# Changing an antibody Fv against an Imm32 family immunity protein

The target was an Imm32 family immunity protein from Stackebrandtia soli.

Target sequence: MIVLAIRYIDLDGELGLDGTFSSFVALGQLLRRGSGDMDLATADDPYPYVGSLSRIIVRQSNRKIVMRVVDGKDFEACGNMDSLRQLARNVENFAASAYGKDHLHVDYYPDHFYLDEESVSLVVRVDPALE

Starting Fv, with VH and VL each numbered sequentially: VH: QVQLVESGGGVVQPGRSLRLSCAASGFTFRYFEMHWVRQAPGKGLEWVAVMLISGEDKDYVDSVKGRFTISRDNSKNTLYLQMNRLRAEDTAVYYCARGGVILDEETRPYIPTGLDVWGQGTTVTVSS VL: DIQMTQSPSSLSASVGDRVTITCRASQGILNYLGWYQQKPGKAPKRLIYAASTLQSGVPSRFSGSGSGTEFTLTISSVQPEDFVTYYCLQVYSEAATFGGGTKVEIK

In silico complex, binder last:
Amino acid sequence: MIVLAIRYIDLDGELGLDGTFSSFVALGQLLRRGSGDMDLATADDPYPYVGSLSRIIVRQSNRKIVMRVVDGKDFEACGNMDSLRQLARNVENFAASAYGKDHLHVDYYPDHFYLDEESVSLVVRVDPALE
Amino acid sequence: QVQLVESGGGVVQPGRSLRLSCAASGFTFRYFEMHWVRQAPGKGLEWVAVMLISGEDKDYVDSVKGRFTISRDNSKNTLYLQMNRLRAEDTAVYYCARGGVILDEETRPYIPTGLDVWGQGTTVTVSS
Amino acid sequence: DIQMTQSPSSLSASVGDRVTITCRASQGILNYLGWYQQKPGKAPKRLIYAASTLQSGVPSRFSGSGSGTEFTLTISSVQPEDFVTYYCLQVYSEAATFGGGTKVEIK
């Protein structure tokens, strides 16, 4: 079952991306296609967050990936195909390797190998309870 | 103990087909990228193909594109290489290998580390 | 495709010598480079990953350095069992690429 959620306290700040192993594999496939979208799980109570996003959108550009929130509801990852494949590979490998409480930070820093400046930050977690 | 065991090699005529198998044990097979690597007699190592965790995403060295198909069956812990329209230059020992990953402590991504587990190889000879 | 140029293709050394092998990538590959040893008739064995991290169980005389496009494997004091063939492998792309190999021969 595909269950993936993005929740936030501040839309311009760090976002929480939670999902099952199968959901991260599906996200990886979307990223490798370079276009399309997938629905996110939404909850009535997003605690400890303030809200949740509705959809992931993937688009191509000639730049490294810019991750941003669009219209207060959609998470967009937009970048060149090499960068999108690198993010896909990183997320897939994290999801396969995660033990218990592990998390992955996807944060821009200068000379990042797949992110460009102005990207929002993600904290990625595998949540086996969603399966 | 982590192990990869190849099979299906043999002697065949040019233009024929072979299917190689790689049986995996001692680890959770579906969590790993899997690769084929070959080595022609007296020559260096050549990477051939990768099958990613999705079971659908794959890539090949140019010389085998359109002729070879990599696949995996996670229920059987087995990686395959279907080799069609074999040529003399496909003569080699074929190795199955597992793609490893680690956390990069400096930048905090999970990065690929190369081929951490190898099988013993199976020999394919293409000759008339 | 990312090309890996490995040099030298062969070298001669005496036991106790320092040996240096290099690989150059056709584009930047960060530290996504491993070094492999292969004895005749055997499968390759990983010595180093992430350019400089020594595989568990590999003797400390082996070391790796470099990032970006230039990488070096060093054997600080060559032992009798080290006179075999070495390869670099880039895994920056999903289509990985080996260097051409270096045969280390006893002088």

All structures and outcomes described here were predicted by a model, and none was measured in an experiment.

## 1. VH S54T

Benchmarked against the starting design, the first incumbent, VH S54T ranked far lower for predicted binding. The serine, in CDR-H2, had rested against target Q29, and with threonine the Fv could not be placed reliably on the target. Threonine keeps the hydroxyl but adds a methyl branch, which may have been too bulky beside this target helix.

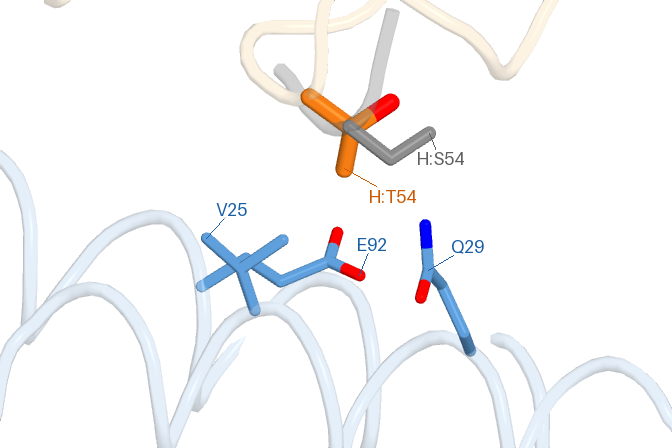
VH S54T beside target V25, Q29 and E92, with the old side chain in gray, the new one in orange and target residues in blue. Here and below, any dashes link polar atoms that lie close in one sampled model; the description keeps to bonds found in a majority of the models.

## 2. VH Y31S + VH S54A

Introduced into the incumbent, VH Y31S + VH S54A was a predicted setback for binding. In CDR-H1, Y31 had lain against target F21 and A96, whereas serine reached only A96. Alanine at VH 54 merely grazed target V25 and Q29. Losing the aromatic contact with F21 was a plausible cost, but the effects of the two changes could not be separated.

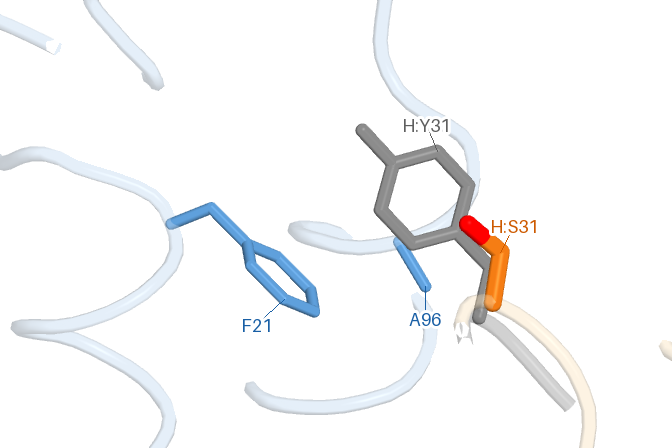
VH Y31S with target F21 and A96.

## 3. VL Y92M

VL Y92M was likely, by the prediction, neutral for binding relative to the incumbent. This CDR-L3 position kept its backbone hydrogen bond to target Q86. The methionine also met target F113, and VH Y110 gained a hydrogen bond to target D102. These additions brought no clear advantage, and the tyrosine stayed.

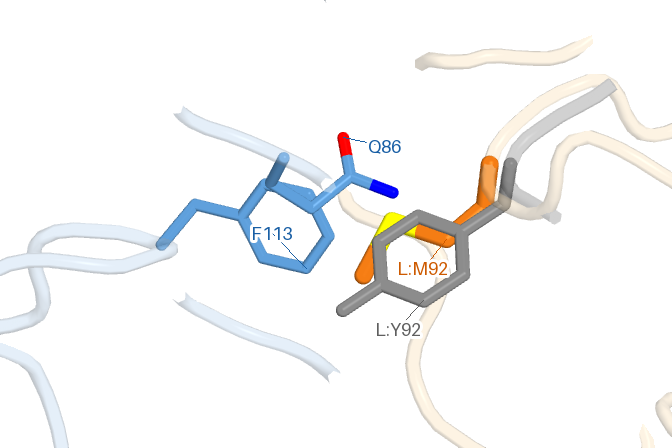
VL Y92M with target Q86 and F113.

## 4. VH L52W

For VH L52W, binding was expected to be far weaker than the incumbent's. The CDR-H2 leucine had only brushed target R32, and the variant gave no dependable model of the complex. A light contact need not mean spare room: the large indole ring may not have fitted the space that leucine occupied.

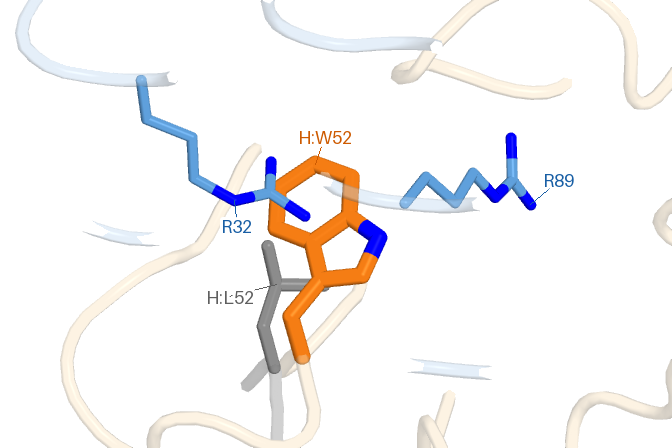
VH L52W with target R32 and R89.

## 5. VH Y31R + VL Y92T

The modeling suggested that VH Y31R + VL Y92T greatly loosened binding compared with the incumbent. VH Y31 had covered target F21 and A96, and VL Y92 had made a backbone hydrogen bond to target Q86. The variant's placement was too uncertain to read new contacts. Arginine may have suited the nonpolar patch poorly, though either change could have been responsible.

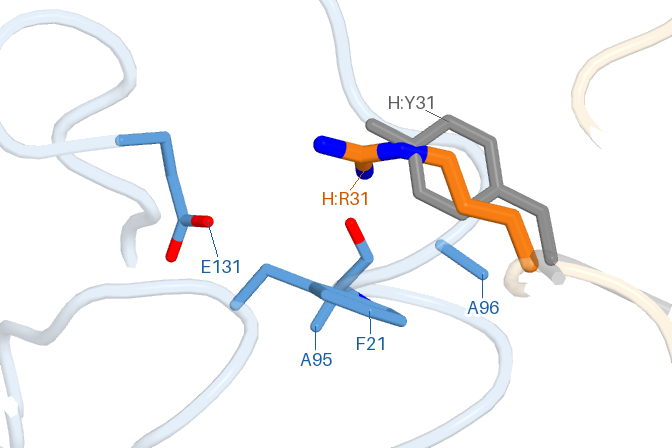
VH Y31R with target F21, A95, A96 and E131.

## 6. VH D57V + VL E94R

Set against the incumbent, VH D57V + VL E94R ranked far lower for predicted binding. VH D57 had been at the fringe of target Q29 and R32, while VL E94 had formed a salt bridge with R32 and leaned on target R89. No reliable complex emerged. Putting a positive charge among target arginines probably caused repulsion, although neither change was tried alone.

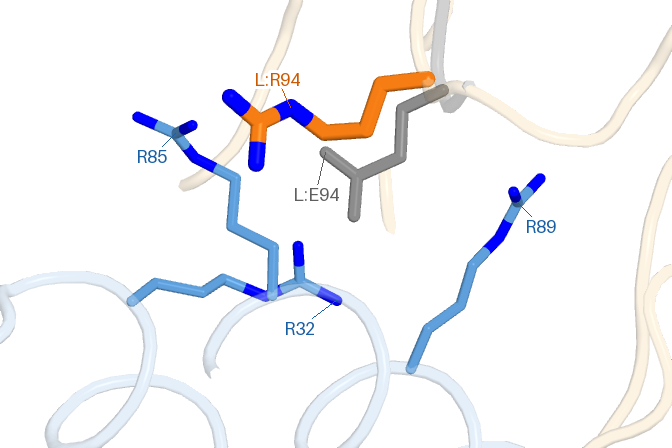
VL E94R, with the variant laid onto the earlier design's pose, beside target R32, R85 and R89.

## 7. VH Y110D

In this binder, VH Y110D was a large setback for predicted binding. The CDR-H3 tyrosine had nestled against target N93, F94 and S97, with a backbone hydrogen bond to N90. With aspartate, the model found no convincing binding arrangement. A short, charged side chain presumably could not replace a broad ring against this helix.

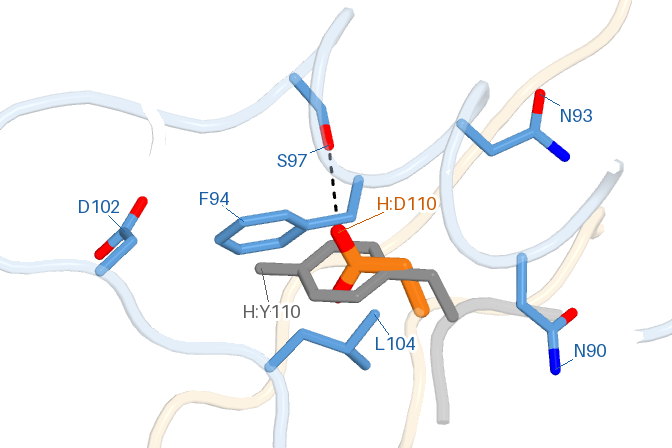
VH Y110D with target N90, N93, F94, S97, D102 and L104.

## 8. VH T107V

Relative to the incumbent, VH T107V was predicted to be detrimental to binding. The CDR-H3 threonine had sat against target Y109. Valine, similar in shape but lacking the hydroxyl, showed a backbone hydrogen bond to that residue instead, and VH I53 gained contact with target N93. These contacts did not explain the decline.

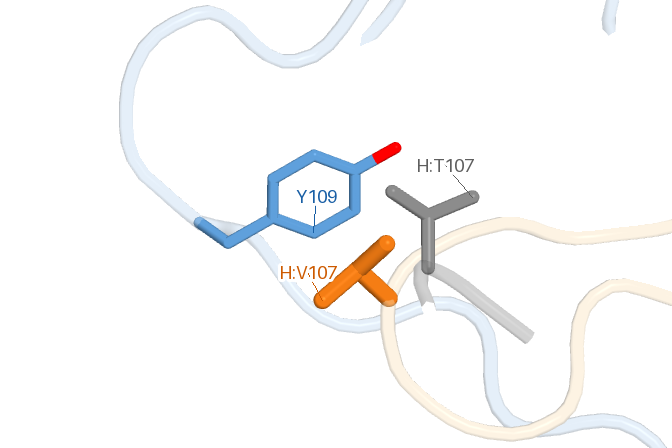
VH T107V with target Y109.

## 9. VH I53A

With VH I53A, the expectation was of much weaker binding than the incumbent's. This CDR-H2 isoleucine had pressed against target F21 and E92, and the alanine variant could not be positioned with any certainty. A lone methyl group was probably too small to maintain the hydrophobic contact with F21.

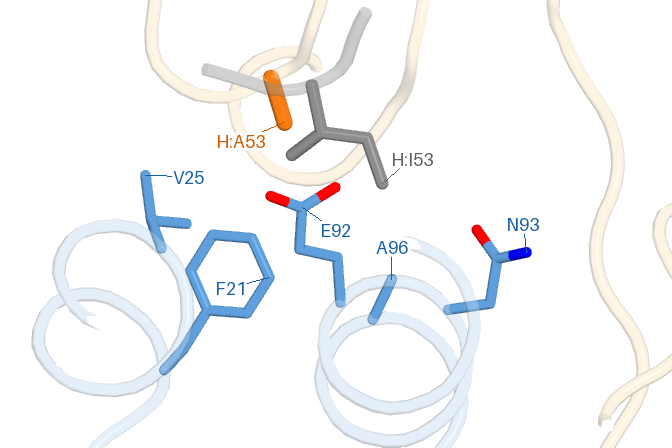
VH I53A with target F21, V25, E92, N93 and A96.

## 10. VH I102E

The modeled complex suggested that VH I102E tightened binding, and the variant became the incumbent. Neither side chain at this CDR-H3 position touched the target consistently. Elsewhere, VL Y92 gained a hydrogen bond to target D82 and a backbone hydrogen bond to target R89, while VL E94 no longer rested on R89. The benefit may have been indirect, through loop shape or overall charge.

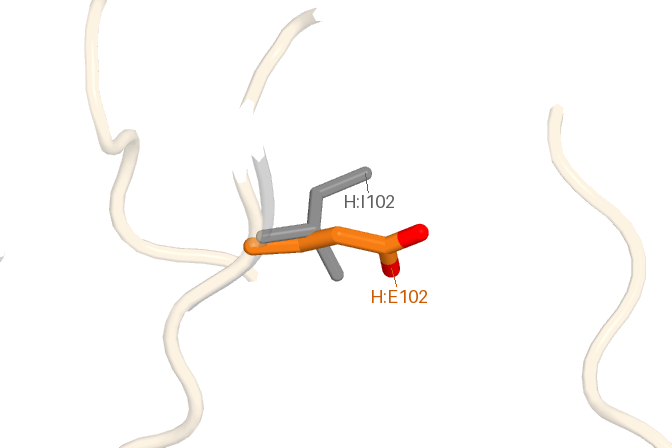
VH I102E, with no target residue close enough to be drawn.

## 11. VH E106K

Benchmarked against the new incumbent, VH E106K ranked about equally for predicted binding and was not kept. Neither glutamate nor lysine had a lasting contact with the target. Tolerance of a full charge reversal suggested that this CDR-H3 side chain faced solvent.

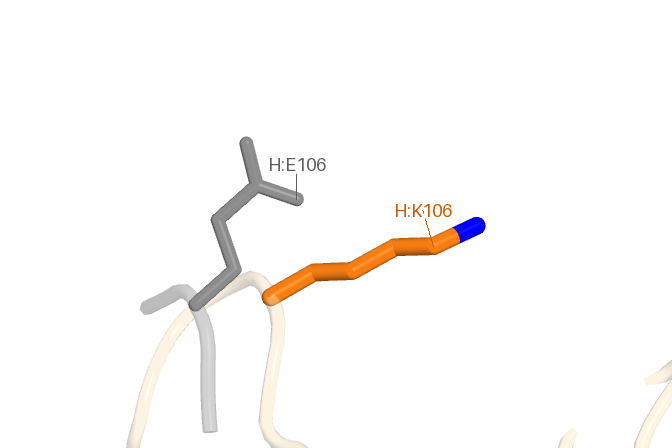
VH E106K, with no target residue near enough to appear.

## 12. VH Y110F

Introduced into the incumbent, VH Y110F was a setback for computed binding. Phenylalanine preserved the contacts that tyrosine had by then: backbone hydrogen bonds to target N90 and N93, and packing against N93, F94, S97 and L104. The contacts therefore left the result unexplained. Since only the hydroxyl was removed, it presumably contributed something beyond the ring's packing.

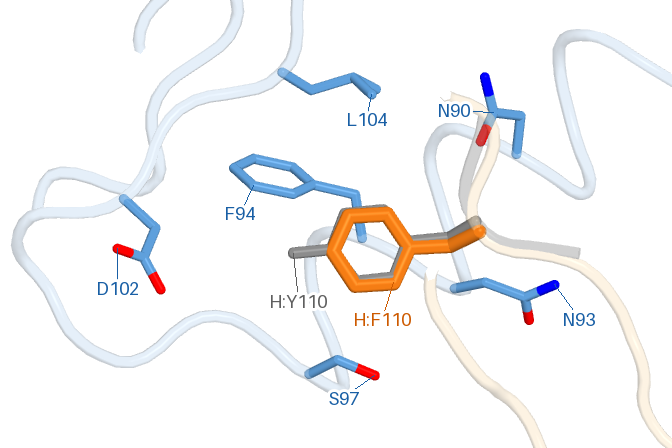
VH Y110F with target N90, N93, F94, S97, D102 and L104.

## 13. VL V91Y

VL V91Y was likely, according to the model, detrimental to binding relative to the incumbent. This CDR-L3 position kept its backbone hydrogen bond to target R89, and VL E94 regained contact with that arginine. In CDR-H3, however, VH T107 parted from target Y109, VH P109 parted from target F113, and VH Y110 lost its backbone hydrogen bond to target N93. The larger ring may have displaced the neighboring loop.

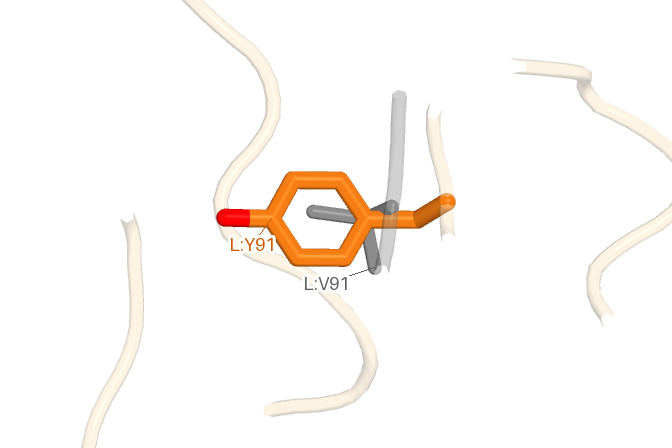
VL V91Y, with no target residue within drawing range.

## 14. VH L52A

For VH L52A, binding was expected to be far weaker than the incumbent's. Alanine lost leucine's faint contact with target R32, and VH I53 came away from target V25. VL E94 settled against target R89 but also came near the like-charged target E92. Since both tryptophan and alanine fared badly, leucine probably acted as a spacer whose size held its neighbors in place.

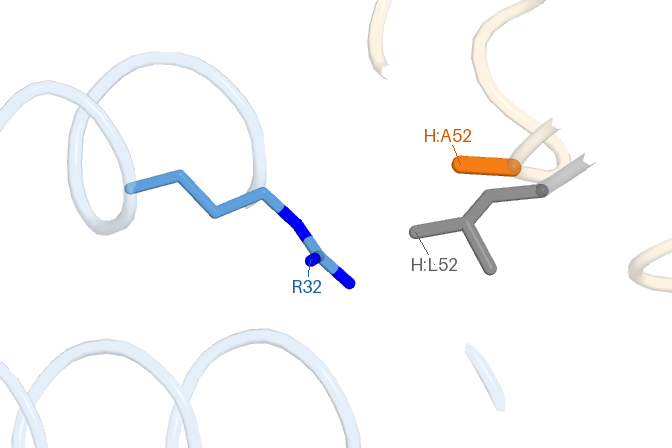
VH L52A with target R32.

## 15. VH I53S

The modeling suggested that VH I53S sharply loosened binding versus the incumbent. Isoleucine had been tucked against target F21, V25 and E92, and serine left no trustworthy complex to inspect. Together with the alanine result, this implied that the patch called for nonpolar bulk, which neither small residue supplied.

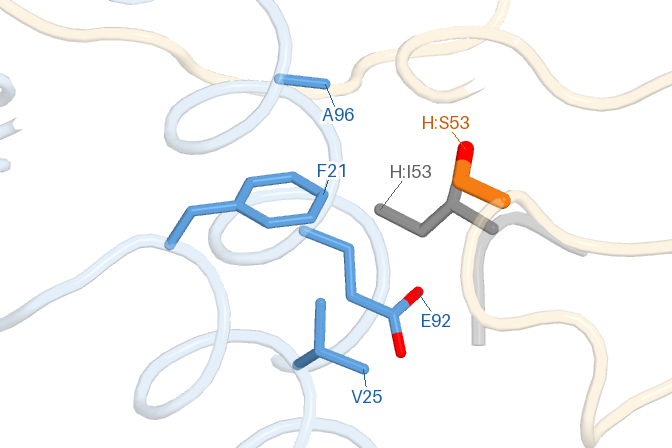
VH I53S, with the variant laid onto the earlier design's pose, beside target F21, V25, E92 and A96.

## 16. VH E105D + VH R108H

Compared with the incumbent, VH E105D + VH R108H ranked higher for predicted binding, and both changes were carried forward. VH 105 had no persistent target contact before or after. VH R108 had lain against target H105, whereas the new histidine hydrogen-bonded to target Y109 and met target F113. Next to it, VH P109 traded its contact with F113 for a backbone hydrogen bond to target N90.

A compact ring able to form hydrogen bonds may have suited this aromatic patch, but no variant isolated the histidine, so the gain belonged to the pair.

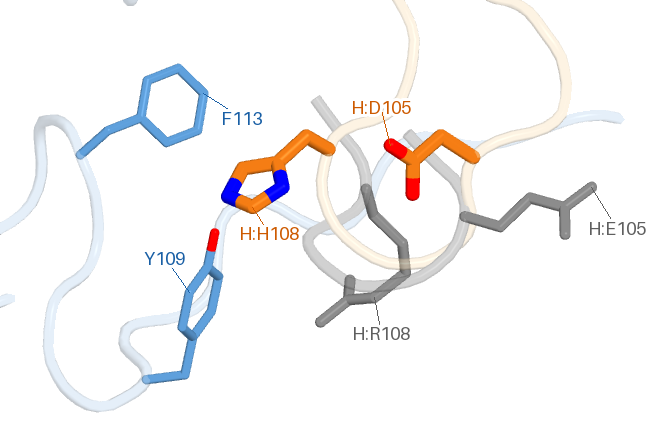
VH E105D + VH R108H, with the old binder laid onto the new pose, beside target Y109 and F113.

## 17. VH P109D

Introduced into this binder, VH P109D was a predicted improvement for binding and was kept. Where proline had offered a backbone hydrogen bond to target N90, aspartate lay against N90 and hydrogen-bonded to both it and target Y114. VH T107 replaced VH H108 against target F113, and VL E94 gained salt bridges with target R85 and R89.

A carboxylate can accept hydrogen bonds from an amide and a phenol, which probably suited this site. Removing proline's backbone constraint may also have let the loop settle differently.

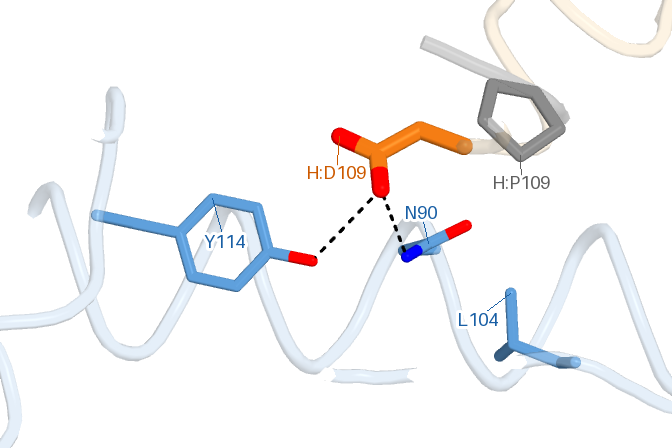
VH P109D with target N90, L104 and Y114.

## The final design and what the target wanted

The best design carried VH I102E + VH E105D + VH R108H + VH P109D, all in CDR-H3. It ranked far above the starting design for predicted binding, and its interface was modeled with confidence.

Final sequence: VH: QVQLVESGGGVVQPGRSLRLSCAASGFTFRYFEMHWVRQAPGKGLEWVAVMLISGEDKDYVDSVKGRFTISRDNSKNTLYLQMNRLRAEDTAVYYCARGGVELDDETHDYIPTGLDVWGQGTTVTVSS VL: DIQMTQSPSSLSASVGDRVTITCRASQGILNYLGWYQQKPGKAPKRLIYAASTLQSGVPSRFSGSGSGTEFTLTISSVQPEDFVTYYCLQVYSEAATFGGGTKVEIK

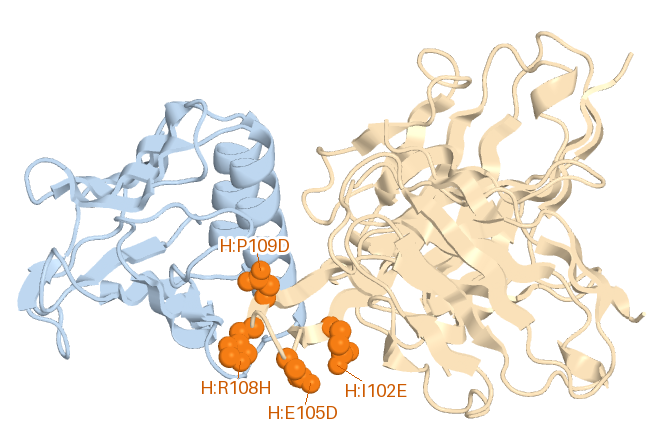
The whole final complex, with the target in pale blue, the binder in pale orange and the side chains that differ from the start as orange spheres.

The predictions favored large aromatic or nonpolar side chains against the target's helices. Tyrosine at VH 110 covered target N93, F94, S97 and the nearby L104, and even phenylalanine fell short there. Isoleucine at VH 53 suited target F21 and V25, with a medium-sized leucine beside it at VH 52. Tyrosine at VH 31 also met target F21, though it was only ever changed as part of a pair.

Around the target's arginines, the favored design was acidic: VH E33 paired with target R89, and VL E94 with target R32, R85 and R89. VL V91 and VL Y92 added backbone hydrogen bonds in the same region. In CDR-H3, the predictions preferred a short hydrogen-bond acceptor at VH 109, facing target N90 and Y114, along with threonine at VH 107, the combination of VH D105 and VH H108, and glutamate at VH 102 despite its lack of steady contact.

The predictions argued against shrinking VH I53, making VH L52 much larger or smaller, branching VH S54, enlarging VL V91 to tyrosine and replacing VH Y110. On the weaker evidence of a paired change, they also discouraged a positive charge at VL 94, among the target's arginines.